Interviewer: The target is a recombinase family protein from Chitinophaga: MKIADLYIRARCDDPARQKLMEQLQEKELEEYCIANNIKIRAKVIDNCSAGNFDRPGWSEYYDRLVSSTVWPDLILFTTWDRFTRNLENFLIVKSNLDRMQITAKAIKTNIFLEAAIRTWRSKEL

The starting nanobody, numbered sequentially, is: QVQLQESGGGLVQAGGSLRLSCKASGIPISNFYMTWYRQAPGKERELVALINYDGTTSTVDSVKGRFTISRDNVQNTVYLEMNNLKPEDTAVYYCNAFDERIGTDYWGQGTQVTVSS

The two are predicted to dock like this:
């Protein structure tokens, strides 16, 4: 049975809409884990309000991962843009997670990030 | 340019039903969080229902089980099915398109829903 940590992030000025956006992500991730026989270990939620664009939940979580010897098999999020919007940062983080044998995975397709990954891979060939 | 046009409002008896429509132009609704808000006279605008760009939905507790948000990406239209309407549902209903990537909202002009007791 694989073990996953869930990452949930919403950026919105309306607190009620932000809560619904977070609840939708959480529900989708939980349903995915049930359907795939994945045990949920932790949930990391990053909130965003007007004037605050930091990712403190991810930063604290990532720092704990790199200093730990106990890792999940998976870090799951709904789409890649929840995890990162920056291709360079994405590749760096993905490379580090790969060394820890942690798979970062979007459960749904994100066409922008898929196209960027495909371009990157073609350069390696 | 982005335009959202609501329709389908009107006067209805308590316990009745209405279907609101929001026709969008200038944006493909499949790339946005689409939301219905409502505003009663003298009150703050409040969220009612949200549909994610992948079609998953959520509603606030006060309308859960009575209101259903849906969409048709071919017609570029969002719907709000309102059943078992109550006088407290009386409000102007607004369609909203939200681009979370840049934090931008687009608003319709609203459609009036009046529920008589």
């Amino acid at each position: 049975m694989k073990i996953a940590d869930l990452y949930i992030r919403a950026r919105c000025d309306d607190p009620a809409r932000q809560k619904l956006m977070e609840q939708l992500q959480e529900k989708e991730l939980e349903e995915y884990c049930i359907a795939n026989n994945i045990k949920i270990r932790a949930k990391v939620i990053d909130n965003c309000s007007a004037g605050n664009f930091d990712r403190p939940g991810w930063s604290e979580y990532y720092d704990r991962l790199v200093s730990s010897t106990v890792w999940p098999d998976l870090i799951l999020f709904t789409t890649w843009d929840r995890f990162t919007r920056n291709l360079e940062n994405f590749l760096i983080v993905k490379s580090n997670l790969d060394r820890m044998q942690i798979t970062a995975k979007a459960i749904k397709t994100n066409i922008f990030l898929e196209a960027a990954i495909r371009t990157w891979r073609s350069k390696e060939l | 340019q982005v335009q959202l046009q609501e329709s389908g409002g009107g006067l209805v008896q308590a316990g009745g039903s209405l279907r609101l429509s929001c026709k969008a132009s200038g944006i493909p609704i499949s790339n946005f969080y689409m939301t219905w808000y409502r505003q009663a006279p003298g009150k703050e605008r409040e969220l009612v229902a949200l549909i994610n760009y992948d079609g998953t939905t959520s509603t606030v507790d006060s309308v859960k089980g009575r209101f259903t948000i849906s969409r048709d990406n071919v017609q570029n239209t969002v719907y709000l099915e309102m059943n078992n309407l109550k006088p407290e549902d009386t409000a102007v209903y607004y369609c909203n398109a939200f681009d979370e990537r840049i934090g931008t909202d687009y608003w319709g002009q609203g459609t009036q829903v009046t529920v008589s007791s």

Designer: Every structure and outcome here comes from computation, not from measurement.

Interviewer: I'm planning N to T at position 52, D to E at 54 and S to F at 58. What happens to binding?

Designer: Predicted binding decreases. Neither the start nor this CDR2 variant docks convincingly, so contacts can't explain why. The start remains our template.

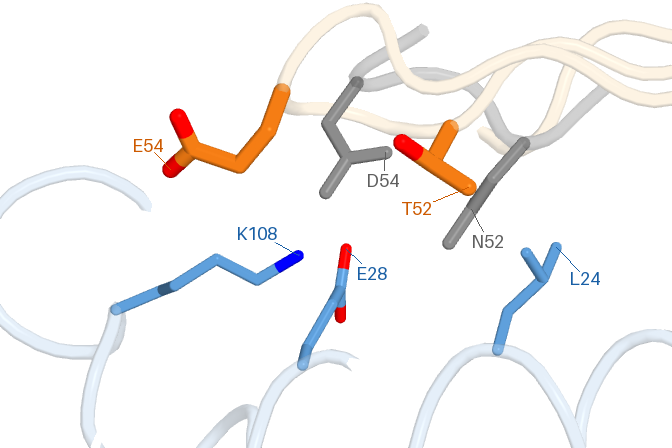
N to T at 52 and D to E at 54 near target L24, E28 and K108, with old side chains gray, new ones orange and target residues blue. These views use one predicted model apiece and draw its polar contacts as dashes; only those that persist from model to model count as bonds in the text.

Interviewer: With E to Q at position 100, R to W at 101 and I to Q at 102, does it bind more tightly?

Designer: No, less tightly, by prediction. These CDR3 edits also yield no reliable binding mode to interpret, and we drop them.

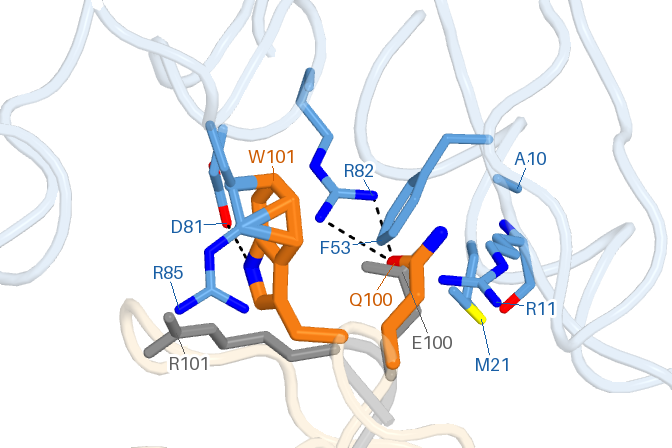
E to Q at 100 and R to W at 101 near target R11, D81 and R82.

Interviewer: Would I regret ordering T to Y at position 56?

Designer: No, predicted binding improves greatly. A well-defined complex appears, with this CDR2 tyrosine lying against the target's helical L24, K27, E28 and E31 and hydrogen-bonding to E31. Its ring probably provides an anchor that threonine is too short to supply. This becomes the template.

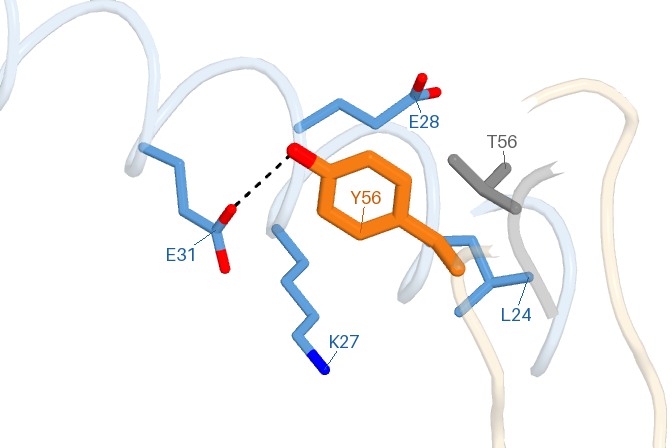
T to Y at 56 beside target L24, K27, E28 and E31.

Interviewer: Next come L to G at position 50, D to S at 54 and D to G at 105. How does binding respond?

Designer: It falls sharply in the model, and the docking becomes uncertain. In the template, our L50 rests against target R17 and L24, our D54 pairs with target K108, and our D105 with target R17. This trial can't separate those losses.

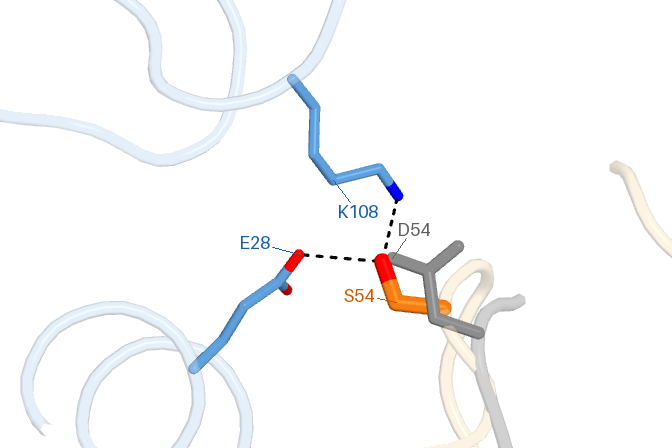
D to S at 54 near target E28 and K108.

Interviewer: Does L to G at position 50 alone bind more tightly than the template?

Designer: No, it's predicted to bind far less tightly, with no dependable docking. Glycine removes the side chain covering target R17 and L24, probably leaving a hollow in the interface. We keep leucine.

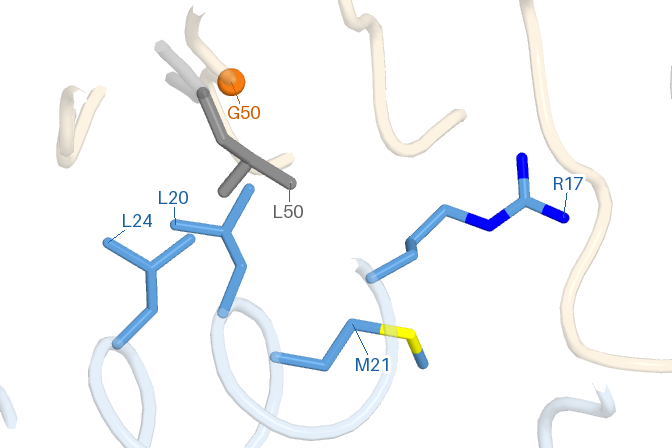
L to G at 50 among target R17, L20, M21 and L24.

Interviewer: Is D to P at position 105 an order I'd regret?

Designer: Probably; computed binding gets much worse, and the complex is no longer well defined. Proline removes CDR3's salt bridge to target R17. It also constrains the backbone, so either effect could be responsible.

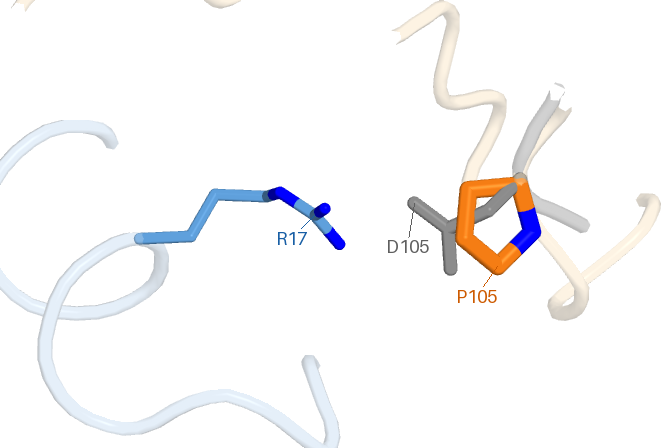
D to P at 105 beside target R17.

Interviewer: Suppose I introduce L to I at position 50, T to H at 57 and E to R at 100. What happens?

Designer: Predicted binding stays about the same, so the template stands. Isoleucine keeps contact with target R17 and L24 and adds L20, while position 57 remains peripheral. Our E100 pairs with target R82; arginine instead pairs with neighboring D81 and hydrogen-bonds to T79, though it sits near R82's like charge. Our S58 loses its packing. Gains and losses may cancel.

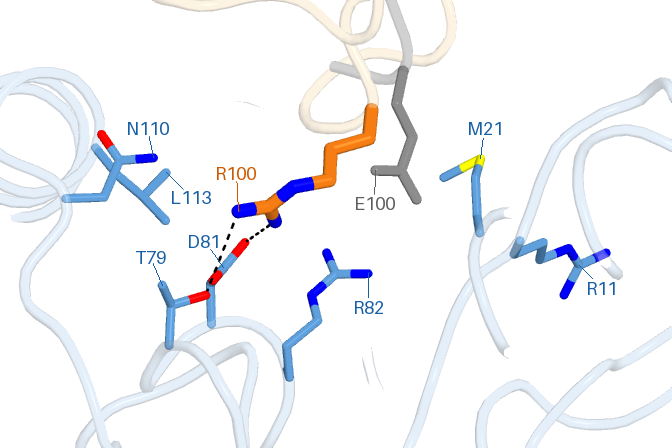
E to R at 100 near target T79, D81 and R82.

Interviewer: Do Y to G at position 33, N to D at 52 and D to V at 105 tighten binding?

Designer: No, modelled binding is far weaker, without a trustworthy arrangement. The edits remove CDR1's ring from target M21, place an acid where asparagine hydrogen-bonds to target E28, and give up the salt bridge to target R17. Any could contribute.

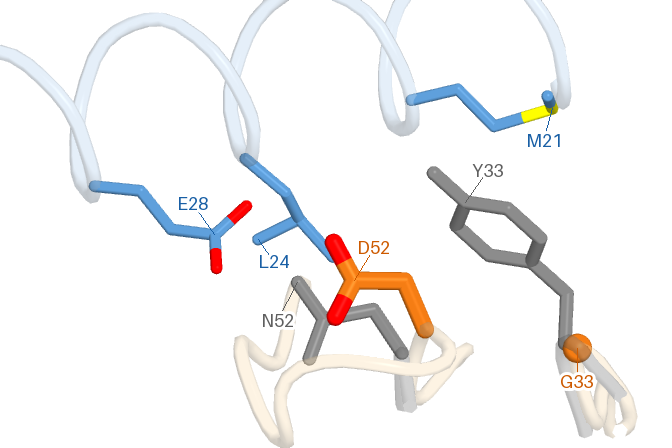
N to D at 52 and Y to G at 33, overlaid on the template's pose, near target M21, L24 and E28.

Interviewer: Would I regret Y to E at position 33, F to L at 98 and R to N at 101?

Designer: Probably; the prediction is much worse, with no settled docking. In the template, our Y33 and F98 both touch target M21, F98 also covers target C12 and R17, and our R101 meets target F112. Losing both rings may strip a hydrophobic patch, though no edit is isolated.

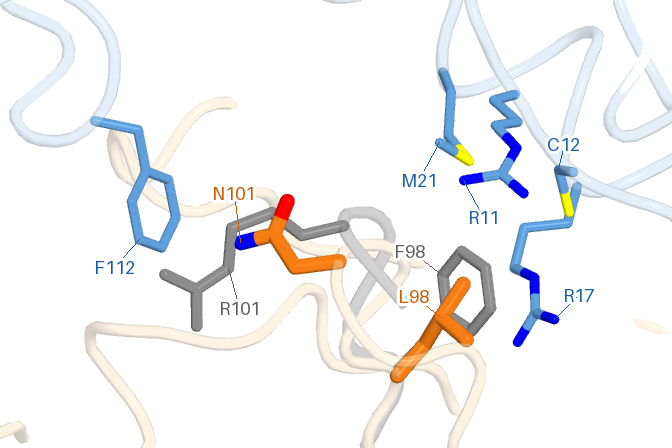
F to L at 98 and R to N at 101, overlaid on the template's pose, near target C12, R17, M21 and F112.

Interviewer: I'm considering Y to R at position 56, N to G at 96 and E to Q at 100. Where does binding go?

Designer: Steeply down, by prediction, and the placement becomes unreliable. We lose the tyrosine that first gave a defined complex, our N96's hydrogen bond to target R17, and the charge pairing with target R82. The tyrosine is my suspect, but that's an inference.

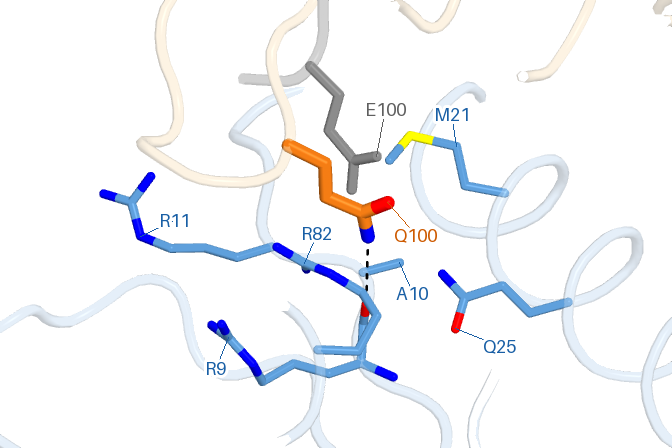
E to Q at 100 near target R11, M21 and R82.

Interviewer: With D to S at position 54, F to Y at 98 and R to D at 101, is binding tighter?

Designer: Yes, it's predicted to be tighter. Serine gives up the salt bridge to target K108 but replaces likely repulsion from target E28 with a hydrogen bond, while our N52 loses its bond there. Tyrosine keeps phenylalanine's packing and hydrogen-bonds to target R11's backbone. Our D101 leaves target F112 and bonds to R11 through its own backbone, despite the nearby acid D81. The credit can't be divided, and all three enter the template.

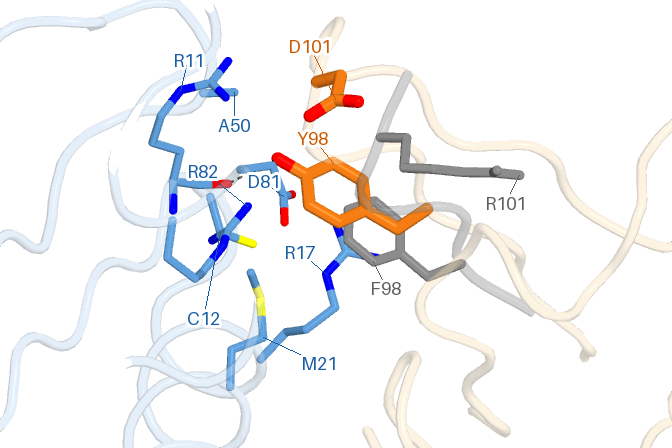
F to Y at 98 and R to D at 101 near target R11, C12, M21 and D81.

Interviewer: Would ordering N to K at position 31, Y to V at 33 and E to L at 100 be a mistake?

Designer: Probably; expected binding gets far worse, with no credible docking. Our N31 only grazes target I111. More likely costs are the smaller side chain against target M21 and leucine's inability to make glutamate's polar bonds to target R11 and R82.

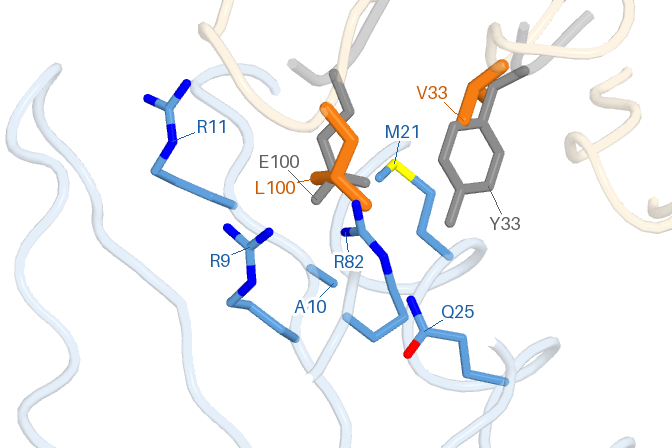
E to L at 100 and Y to V at 33 near target R11, M21 and R82.

Interviewer: I'm planning Y to F at position 56, T to R at 57 and S to Y at 58. What happens?

Designer: Predicted binding drops heavily. Phenylalanine keeps the packing but lacks the hydroxyl that bonds to target E31. Position 57 still just brushes the target, while tyrosine at 58 loses target L24 and our L50 loses target L20. The missing hydroxyl or the added bulk could be responsible.

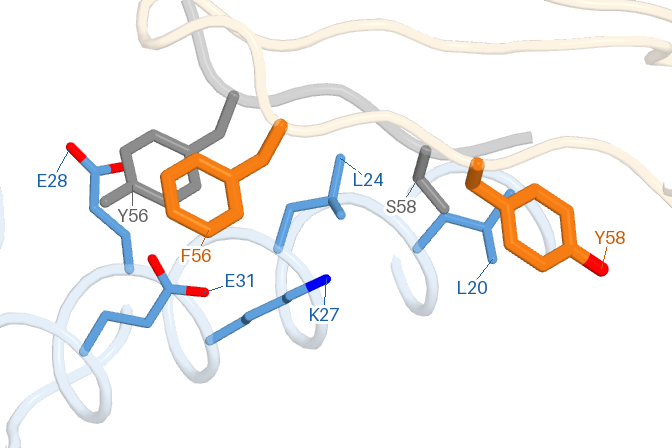
Y to F at 56 and S to Y at 58 near target L20, L24 and E31.

Interviewer: Does N to I at position 52 bind more tightly than the template?

Designer: No, far less tightly in the model. Isoleucine still touches target L24, but our L50 loses target R17 and our Y98 loses target M21. In this setting, the branched side chain may disturb how its neighbors sit.

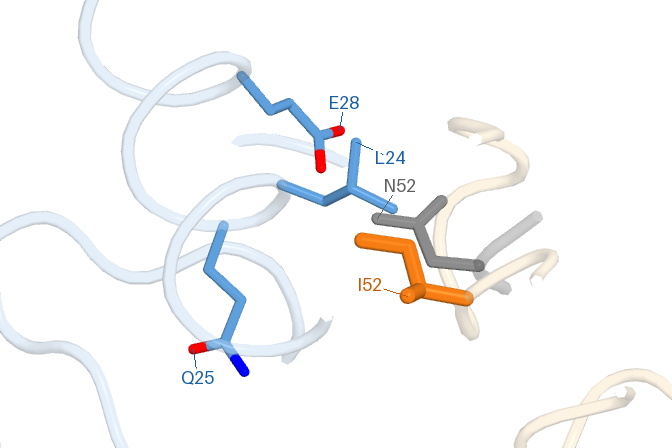
N to I at 52 near target L24, Q25 and E28.

Interviewer: Would I regret N to L at position 31?

Designer: Not really; predicted binding is essentially unchanged. Leucine trades a glancing touch on target I111 for packing against I117. That hydrophobic contact apparently isn't enough alone, so the template stays.

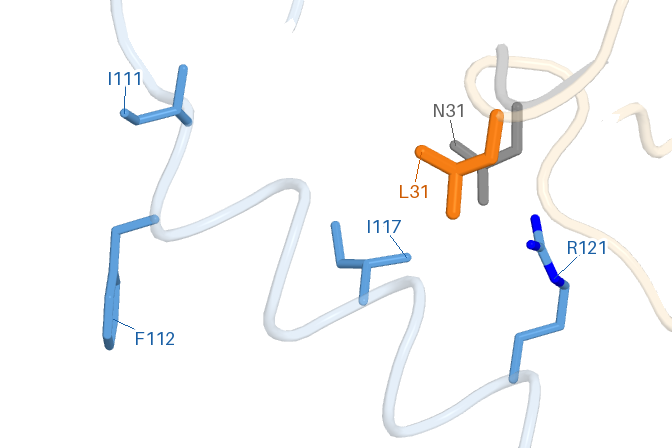
N to L at 31 near target I111 and I117.

Interviewer: What if I combine N to L at position 31, N to I at 52 and S to G at 58?

Designer: Predicted binding increases, and this becomes the template. Leucine now meets target L113, A116 and I117, isoleucine reaches Q25 as well as L24, and glycine eases away from L20 and L24. Our I27 and F32 gain target W120, and our Y53 gains D81, although our L50 loses R17 and CDR3 loses backbone bonds to R11. Glycine may let the nanobody settle differently, accommodating the other edits, but it is never tested alone.

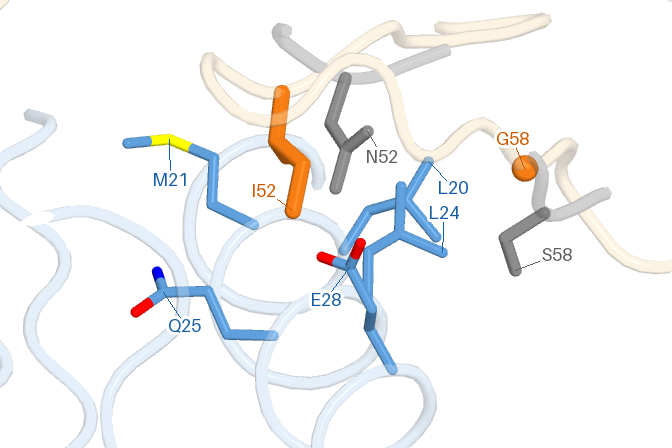
N to I at 52 and S to G at 58 near target L20, L24 and Q25.

Interviewer: Do Y to H at position 53, D to N at 99 and Y to R at 106 give tighter binding?

Designer: No, about as tight, by prediction. Histidine swaps packing on target D81, R82 and L113 for a hydrogen bond to D81. Asparagine loses the salt bridge to target R121, and position 106 makes no lasting contact either way. Our Y98 gains packing on target R11, while CDR1 loses target W120 and I117. The contacts don't explain the even result, and we keep the template.

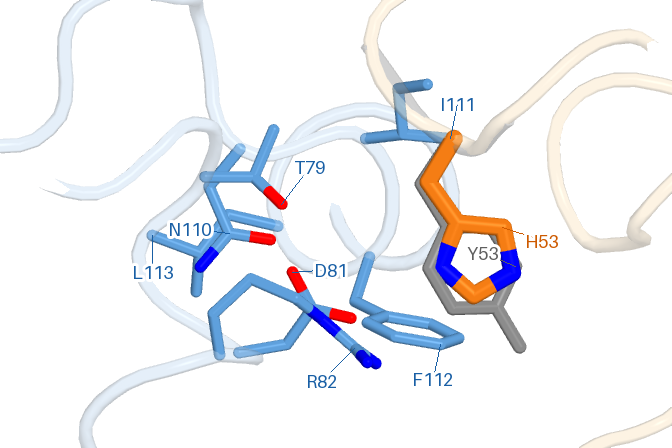
Y to H at 53 near target D81, R82 and L113.

Interviewer: Which design comes out best overall?

Designer: That template, predicted to bind far better than the start: QVQLQESGGGLVQAGGSLRLSCKASGIPISLFYMTWYRQAPGKERELVALIIYSGYTGTVDSVKGRFTISRDNVQNTVYLEMNNLKPEDTAVYYCNAYDEDIGTDYWGQGTQVTVSS

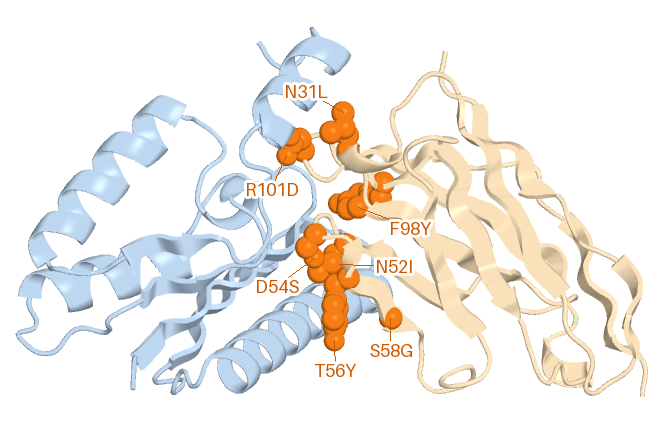
The final complex, with the target pale blue, the binder pale orange and side chains differing from the start as orange spheres.

Interviewer: What does this target want from a binder?

Designer: The predictions favor covering the target's helix from R17 to E31, with tyrosine at binder position 56, leucine or perhaps isoleucine at 50, and aromatic rings at 33 and 98 against target M21. Near the target's acidic E28, neutral serine at 54 belongs to an improving combination.

They also favor acids in CDR3 facing the target's arginines: D105 meets R17, E100 meets R11 and R82, and D101 meets R11, R85 and R121. Not every pairing seems essential, since variants lacking the acid at 99 or 100 hold level.

Leucine at 31, isoleucine at 52 and glycine at 58 are favored as a set, bringing CDR1 onto the target's hydrophobic L113, I117 and W120. The predictions argue against glycine at 50, proline at 105, isoleucine at 52 without its partners and, less certainly, replacing the tyrosines at 33 and 56.